Side-chain requirements of a minibinder against a Spirochaetales monooxygenase

A surface that mixes glutamates with small polar and nonpolar side chains poses a chemical problem: a binder must cover the nonpolar patches without stripping water from charged groups and leaving them unpaired. The largely helical site considered here, on an antibiotic biosynthesis monooxygenase from Spirochaetales, is such a surface. All effects on binding described below, and the structures behind them, come from a model that predicts structure, and none is measured in a laboratory.

Target sequence: MIVRVIRVHVKPEYIEQFETATRANHEGSLSEEGVLRFDVLRNPEGRGEYLLYEVYANHAATETHKQTSHYAVWKETVAEMMARPRESESYEVVAPTGRAAWKVSEA

Starting binder, 70 residues: SADEKEEARLKKMKKGALRKLHGYIDLAREAKRAGKPPKIVAYYEAKATYYINRAISLNERLMKVEARMQ

Modelled complex:
């Protein structure tokens, strides 16, 4: 499993537009077999700061995500909304190690 | 070629869908700022969501055409 953390800073005038577009990318991303979670988190101080918390089955799933239509549309749509370049970091899992512990809606 | 014509057509349609998307996002934001009834804001947000999904569908078709042209 690969965990990707994306820090996003959105221009204040685009906050609602960013959230609308990012909800669509979230929904599309959860339809991908290789995506275990795709969380969209807002800083409660309300200053256009977001964290995308993404969990992928493996490295190949991270590349598959970048080839999807929902990612492509998101990237194009939000490009003008960024106050600064988004920052991406990747992590490997130390704990928990079970796939089921990471999957959000699987019953 | 037929593929080149379809690619150009799909790019134009996708651009139009994205323009509509941004228009409805702006309308929703402006309506909320102006204190319009919540149902008006919700209508504009629903239209924005429609055009996001339309752009995704058009882009999927475009990606298939471009893959054939490689």
């Amino acid at each position: 499993m690969i965990v990707r953390v994306i820090r996003v800073h959105v221009k204040p005038e685009y906050i609602e537009q960013f959230e609308t577009a990012t909800r669509a990318n979230h929904e599309g991303s959860l339809s991908e077999e290789g995506v275990l979670r795709f969380d969209v988190l807002r800083n409660p101080e309300g200053r256009g700061e977001y964290l995308l918390y993404e969990v992928y089955a493996n490295h190949a799933a991270t590349e598959t995500h970048k080839q999807t239509s929902h990612y492509a549309v998101w990237k194009e749509t939000v490009a003008e909304m960024m106050a600064r370049p988004r920052e991406s970091e990747s992590y490997e899992v130390v704990a928990p190690t079970g796939r089921a512990a990471w999957k959000v809606s699987e019953a | 070629s037929a593929d080149e014509k379809e690619e150009a057509r799909l790019k134009k349609m996708k651009k139009g869908a994205l323009r509509k998307l941004h228009g409805y996002i702006d309308l929703a934001r402006e309506a909320k700022r102006a204190g319009k009834p919540p149902k008006i804001v919700a209508y504009y947000e629903a239209k924005a969501t429609y055009y996001i999904n339309r752009a995704i569908s058009l882009n999927e078709r475009l990606m298939k055409v471009e893959a054939r042209m490689q």

The binder initially meets the target with two helices. On helix 1, K14 and K32 form salt bridges with target E76 and E16, while L21 and I25 rest against target T77 and Q17. Helix 2 covers target T20, A21 and A24 with I52, and target S69, H70 and V73 with I56 and its neighbours. Each variant is made from, and compared with, the parent sequence, meaning the best design so far.

Variant 1. H22→N in helix 1 and M63→Q in helix 2 are together predicted to diminish binding. In the parent sequence, H22 only grazes target T77 and E80, while M63 lies against target S69. Glutamine may suit that packing less well than the nonpolar methionine, but the variant cannot be placed reliably on the target, so the cause is uncertain. Neither mutation is kept.

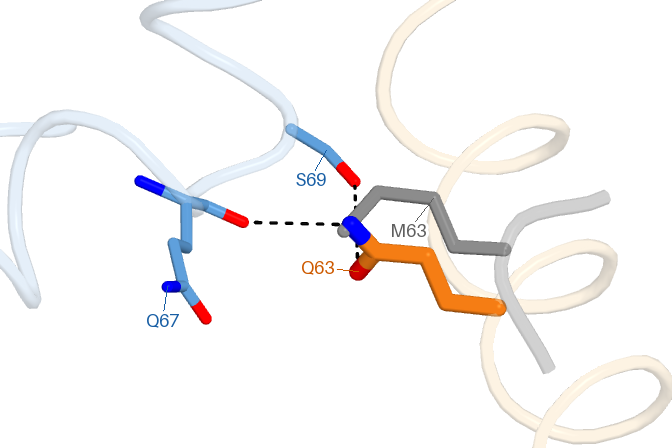
M63→Q beside target Q67 and S69, with the old side chain in gray, the new one in orange and target residues in blue. The close-ups each come from a single predicted structure, whose polar contacts are dashed; only those that persist from model to model count as bonds in the text.

Variant 2. With L18→E in helix 1, the modelled interaction gets stronger. Leucine makes only marginal contact with target V73, E76 and T77, and the glutamate sits close to target E76. Neighbouring negative charges normally repel, so the contacts do not explain the gain. E18 enters the parent sequence.

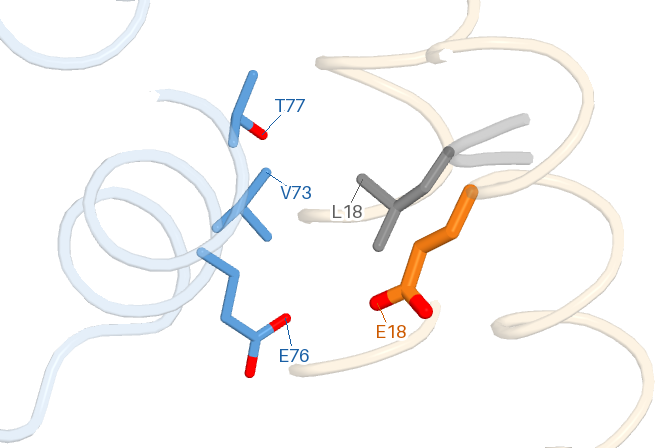
L18→E with target V73, E76 and T77.

Variant 3. Combining I25→V and R29→K, both in helix 1, weakens the modelled interaction. I25 touches target Y14, Q17 and M81, whereas the smaller valine meets Q17 and T20. R29 lies against target E13 and Y14 and hydrogen-bonds to Y14; lysine stays on E13 and bonds to its backbone. Losing target Y14 at both positions may be the cost, although contacts also come and go elsewhere and neither mutation is isolated. The parent sequence stands.

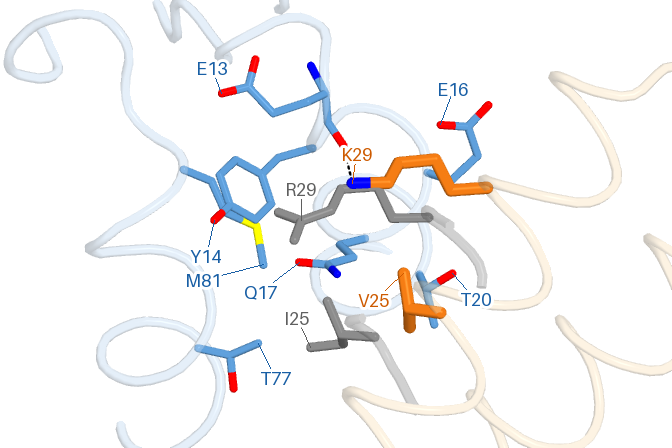
I25→V and R29→K among target E13, Y14, E16, Q17, T20, T77 and M81.

Variant 4. I25→D in helix 1, paired with I52→L in helix 2, is predicted to diminish binding greatly. The original I25 contacts target Y14, Q17 and M81, and I52 covers target T20 and A21. No dependable bound arrangement emerges for the variant. A charge at a packing position is plausibly costly, but leucine's different branching could also matter. Both isoleucines stay.

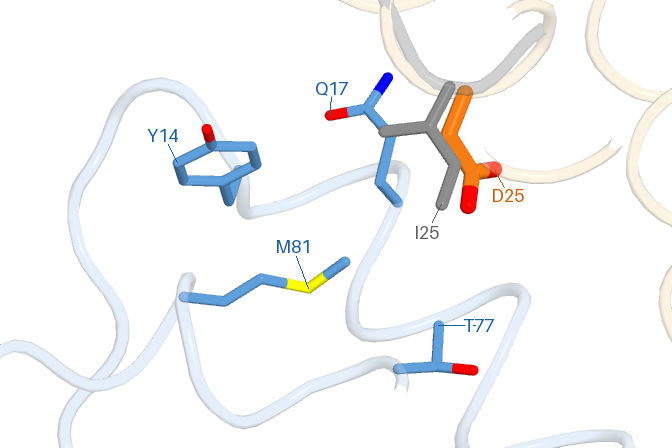
I25→D laid onto the earlier design's pose, with target Y14, Q17, T77 and M81.

Variant 5. The modelled interaction gets much weaker when R29→K in helix 1 accompanies N59→Q in helix 2. Both original residues combine packing with a hydrogen bond, R29 to target Y14 and N59 to target S69. These mutations preserve charge and polarity but alter reach, which could disturb those bonds. The variant's placement is too uncertain to check this, and it is discarded.

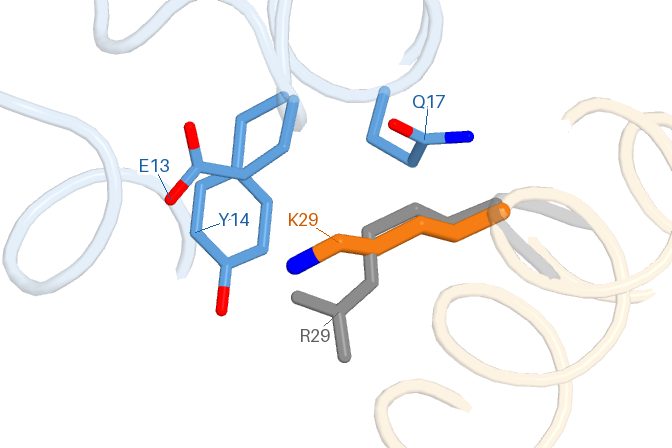
R29→K superimposed on the earlier design's pose, near target E13, Y14 and Q17.

Variant 6. The reversion E18→L in helix 1 and N53→Y in helix 2 are jointly predicted to boost binding. Leucine packs against target E76, removing the encounter between like charges. Where N53 scarcely reaches target A24, the larger tyrosine rests on it and hydrogen-bonds to target E27. Binder H22 also gains contact with target T77, while hydrogen bonds to target Y14 and T20 disappear. Either mutation could supply the benefit, and both are carried forward.

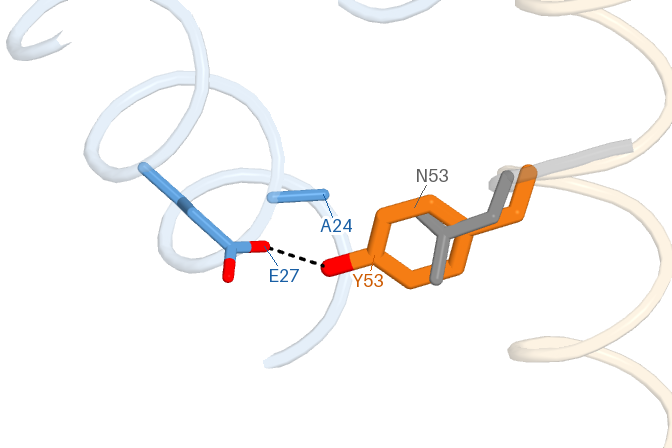
N53→Y next to target A24 and E27.

Variant 7. L21→F, alone in helix 1, makes the modelled interaction stronger. Leucine contacts target T77, and phenylalanine keeps that contact while extending to target Q17 and T20. The broad ring probably helps by spanning two target helices. The binder also shifts: K14 gains a salt bridge with target E76 and I25 reaches target E16 and T20, while L18 and H22 lose contacts. F21 joins the parent sequence.

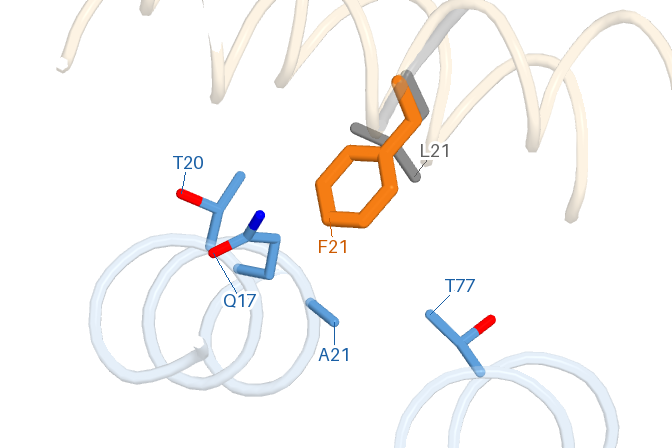
L21→F with target Q17, T20, A21 and T77, the old binder laid onto the new pose.

Variant 8. On its own, I25→V in helix 1 leaves predicted binding about the same. Valine, one carbon smaller, retains target E16 and Q17 but no longer reaches T20. New packing of binder F21 on target A21 and binder R29 on target E16 may offset that loss. The parent sequence keeps I25.

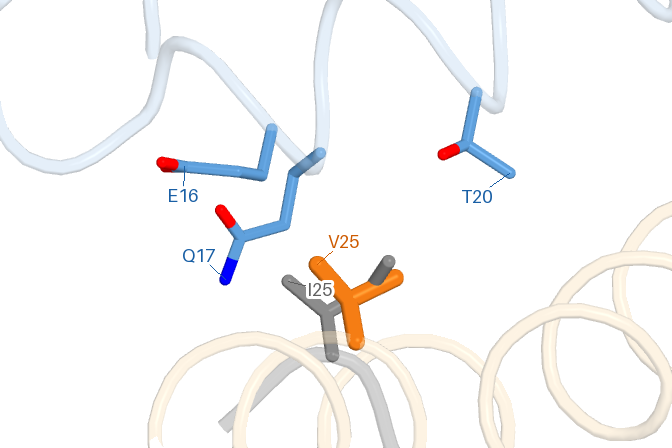
I25→V against target E16, Q17 and T20.

Variant 9. R29→K in helix 1 plus Y53→K in helix 2 is predicted to boost binding. Position 29 trades a salt bridge with target E16 for packing on that residue and a hydrogen bond to the backbone of target E13. Position 53 trades packing on target A24 for a salt bridge with target E27. This new charge pair is a plausible source of the gain, although the two lysines cannot be credited separately. Both are retained.

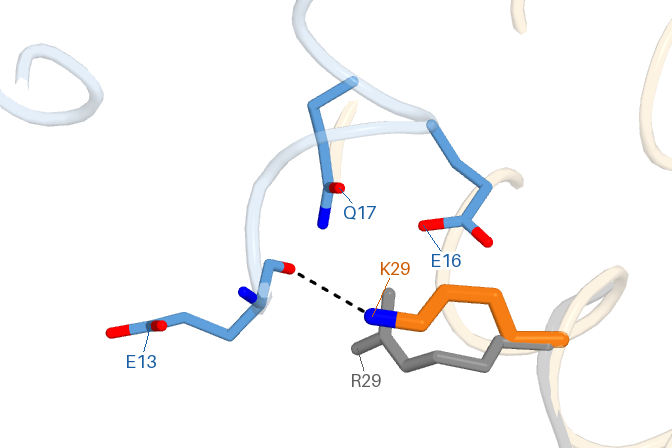
R29→K alongside target E13, E16 and Q17.

Variant 10. With F21→H in helix 1 and N59→Q in helix 2, the modelled interaction gets far weaker. The smaller, more polar histidine keeps target T20 but loses Q17. N59 hydrogen-bonds to target S69 and touches V73; glutamine lies against target S69, A72 and V73 without that bond. The backbone bond from binder E60 to target S69 also goes. Both helices appear to lose useful contacts, and the parent sequence is unchanged.

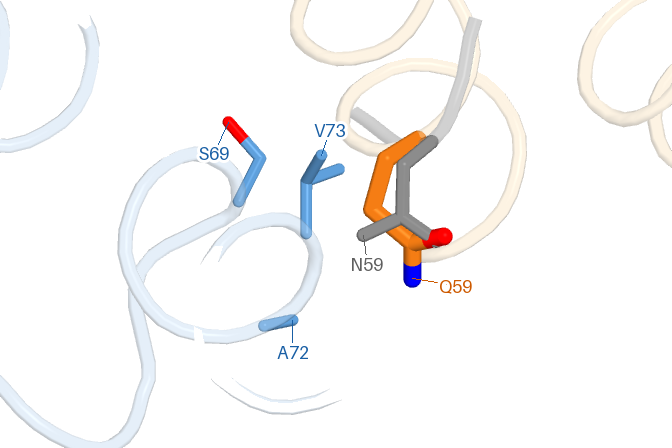
N59→Q facing target S69, A72 and V73.

Variant 11. Predicted binding holds roughly steady after I25→V in helix 1 and E60→G in helix 2. Valine again gives up target T20 while keeping E16 and Q17, and binder D26 gains a hydrogen bond to target Q17. Position 60 bonds to target S69 through its backbone, which probably explains why glycine can serve there. Neither mutation is adopted.

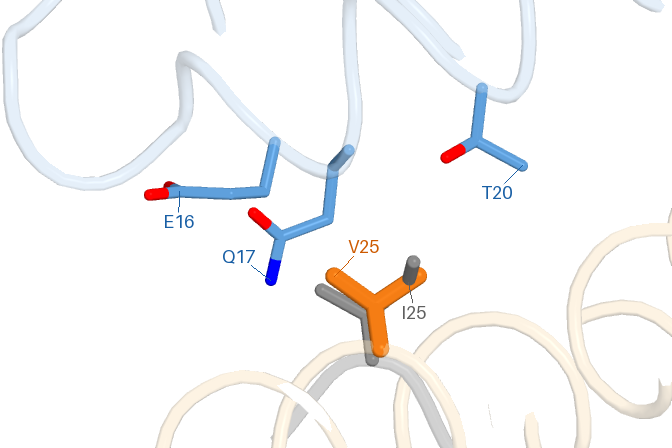
I25→V shown with target E16, Q17 and T20.

Variant 12. Restoring two starting residues, by F21→L in helix 1 and K53→N in helix 2, is predicted to diminish binding sharply. Leucine rests on target T77 instead of Q17 and T20, and the short, neutral asparagine replaces the salt bridge to target E27 with no lasting contact. Binder I25 and K29 also lose their packing on target E16. The result fits the earlier gains at positions 21 and 53, without showing which reversion costs more. F21 and K53 remain.

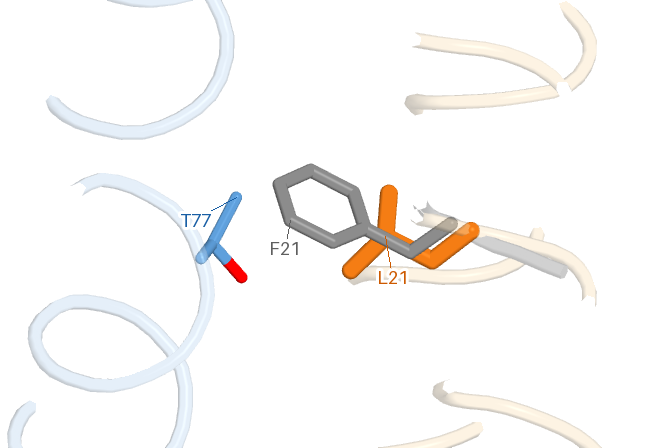
F21→L near target T77, with the old binder overlaid on the new pose.

Variant 13. The single mutation N59→F in helix 2 weakens the modelled interaction. The ring touches target S69, A72 and V73 but cannot reproduce asparagine's hydrogen bond to S69. Binder I56 also loses its backbone bond to target S69, and binder M63 leaves target T68. As with glutamine, wider packing seems a poor exchange for a short amide that fits the serine. N59 is kept.

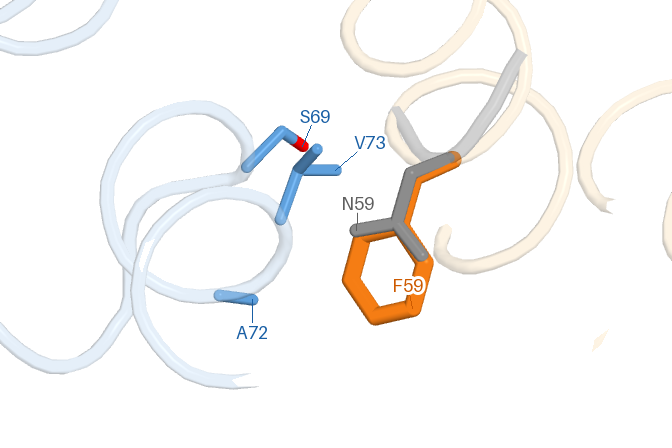
N59→F beside target S69, A72 and V73.

Variant 14. E60→D in helix 2 has little effect on the modelled interaction. Aspartate shortens the side chain while preserving both the negative charge and the backbone hydrogen bond to target S69. Together with the glycine result, this suggests that the side chain contributes little here. The parent sequence retains E60.

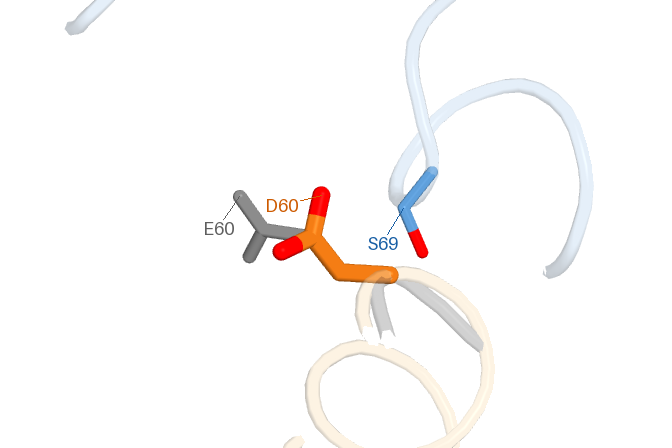
E60→D next to target S69.

Variant 15. A48→L in helix 2 is predicted to diminish binding by a wide margin. Alanine just brushes target T20, whereas leucine packs against it, and binder I25 loses its own contact with that threonine. A new salt bridge from binder K32 to target E16 does not compensate. The added bulk may crowd a close approach between the proteins, although these modest contact changes do not fully explain so large a loss. A48 stays.

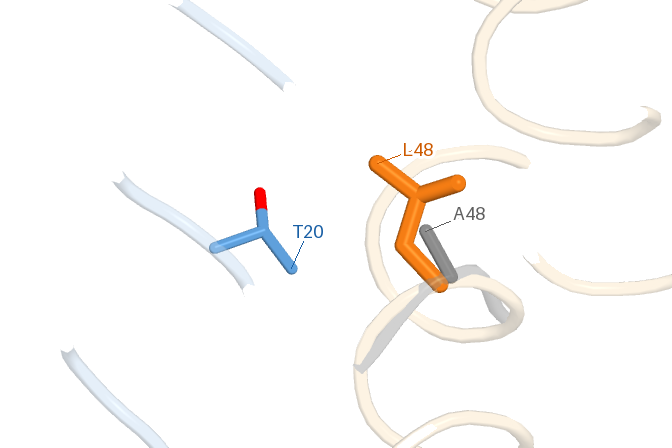
A48→L opposite target T20.

Variant 16. When I25→T in helix 1 is combined with K53→D in helix 2, the modelled interaction gets weaker. Threonine keeps target E16 and Q17 but loses T20. Aspartate forfeits the salt bridge with target E27 and only skims A24. Since valine loses the same contact without penalty in variants 8 and 11, the charge reversal is a likely contributor, though threonine's polarity may share the cost. Neither mutation is carried forward.

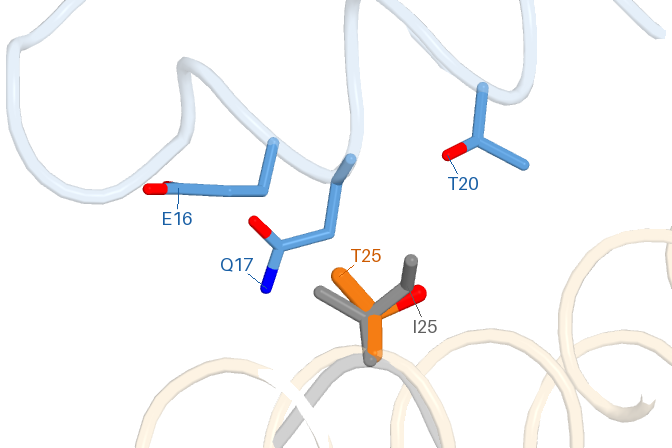
I25→T with target E16, Q17 and T20.

The best design overall is variant 9, whose predicted binding is far stronger than that of the starting binder and whose interface is modelled with confidence. Its net mutations are L21→F, R29→K and N53→K.

Final sequence: SADEKEEARLKKMKKGALRKFHGYIDLAKEAKRAGKPPKIVAYYEAKATYYIKRAISLNERLMKVEARMQ

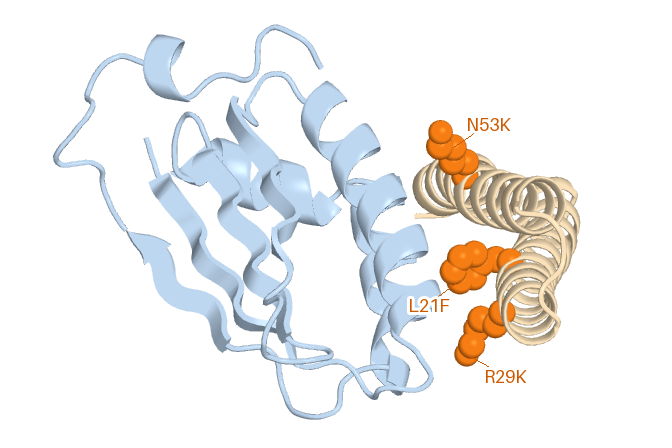
The whole final complex, with the target in pale blue, the binder in pale orange and side chains that differ from the start as orange spheres.

On binder helix 1, the predictions favor a large nonpolar ring at position 21, against target Q17 and T20, and a branched nonpolar residue at position 25, against target E16, Q17 and T20. Valine does about as well as isoleucine there in designs carrying F21. K14 pairs with target E76, and K29 reaches the backbone of target E13, although lysine at 29 accompanies a gain only when introduced with K53.

On helix 2, the predictions favor a small residue at 48, a lysine at 53 that reaches target E27, and an asparagine at 59 that hydrogen-bonds to target S69. Nonpolar packing comes from I52 on target A21 and A24, I56 on target S69, H70 and V73, and M63 on target T68 and S69, though none of these is varied alone. Position 60 acts through its backbone and tolerates the replacements tried. The clearest things to avoid are added bulk at 48 and larger residues at 59. Paired mutations also argue, less directly, against polar residues at 21 or 25 and a negative charge at 53.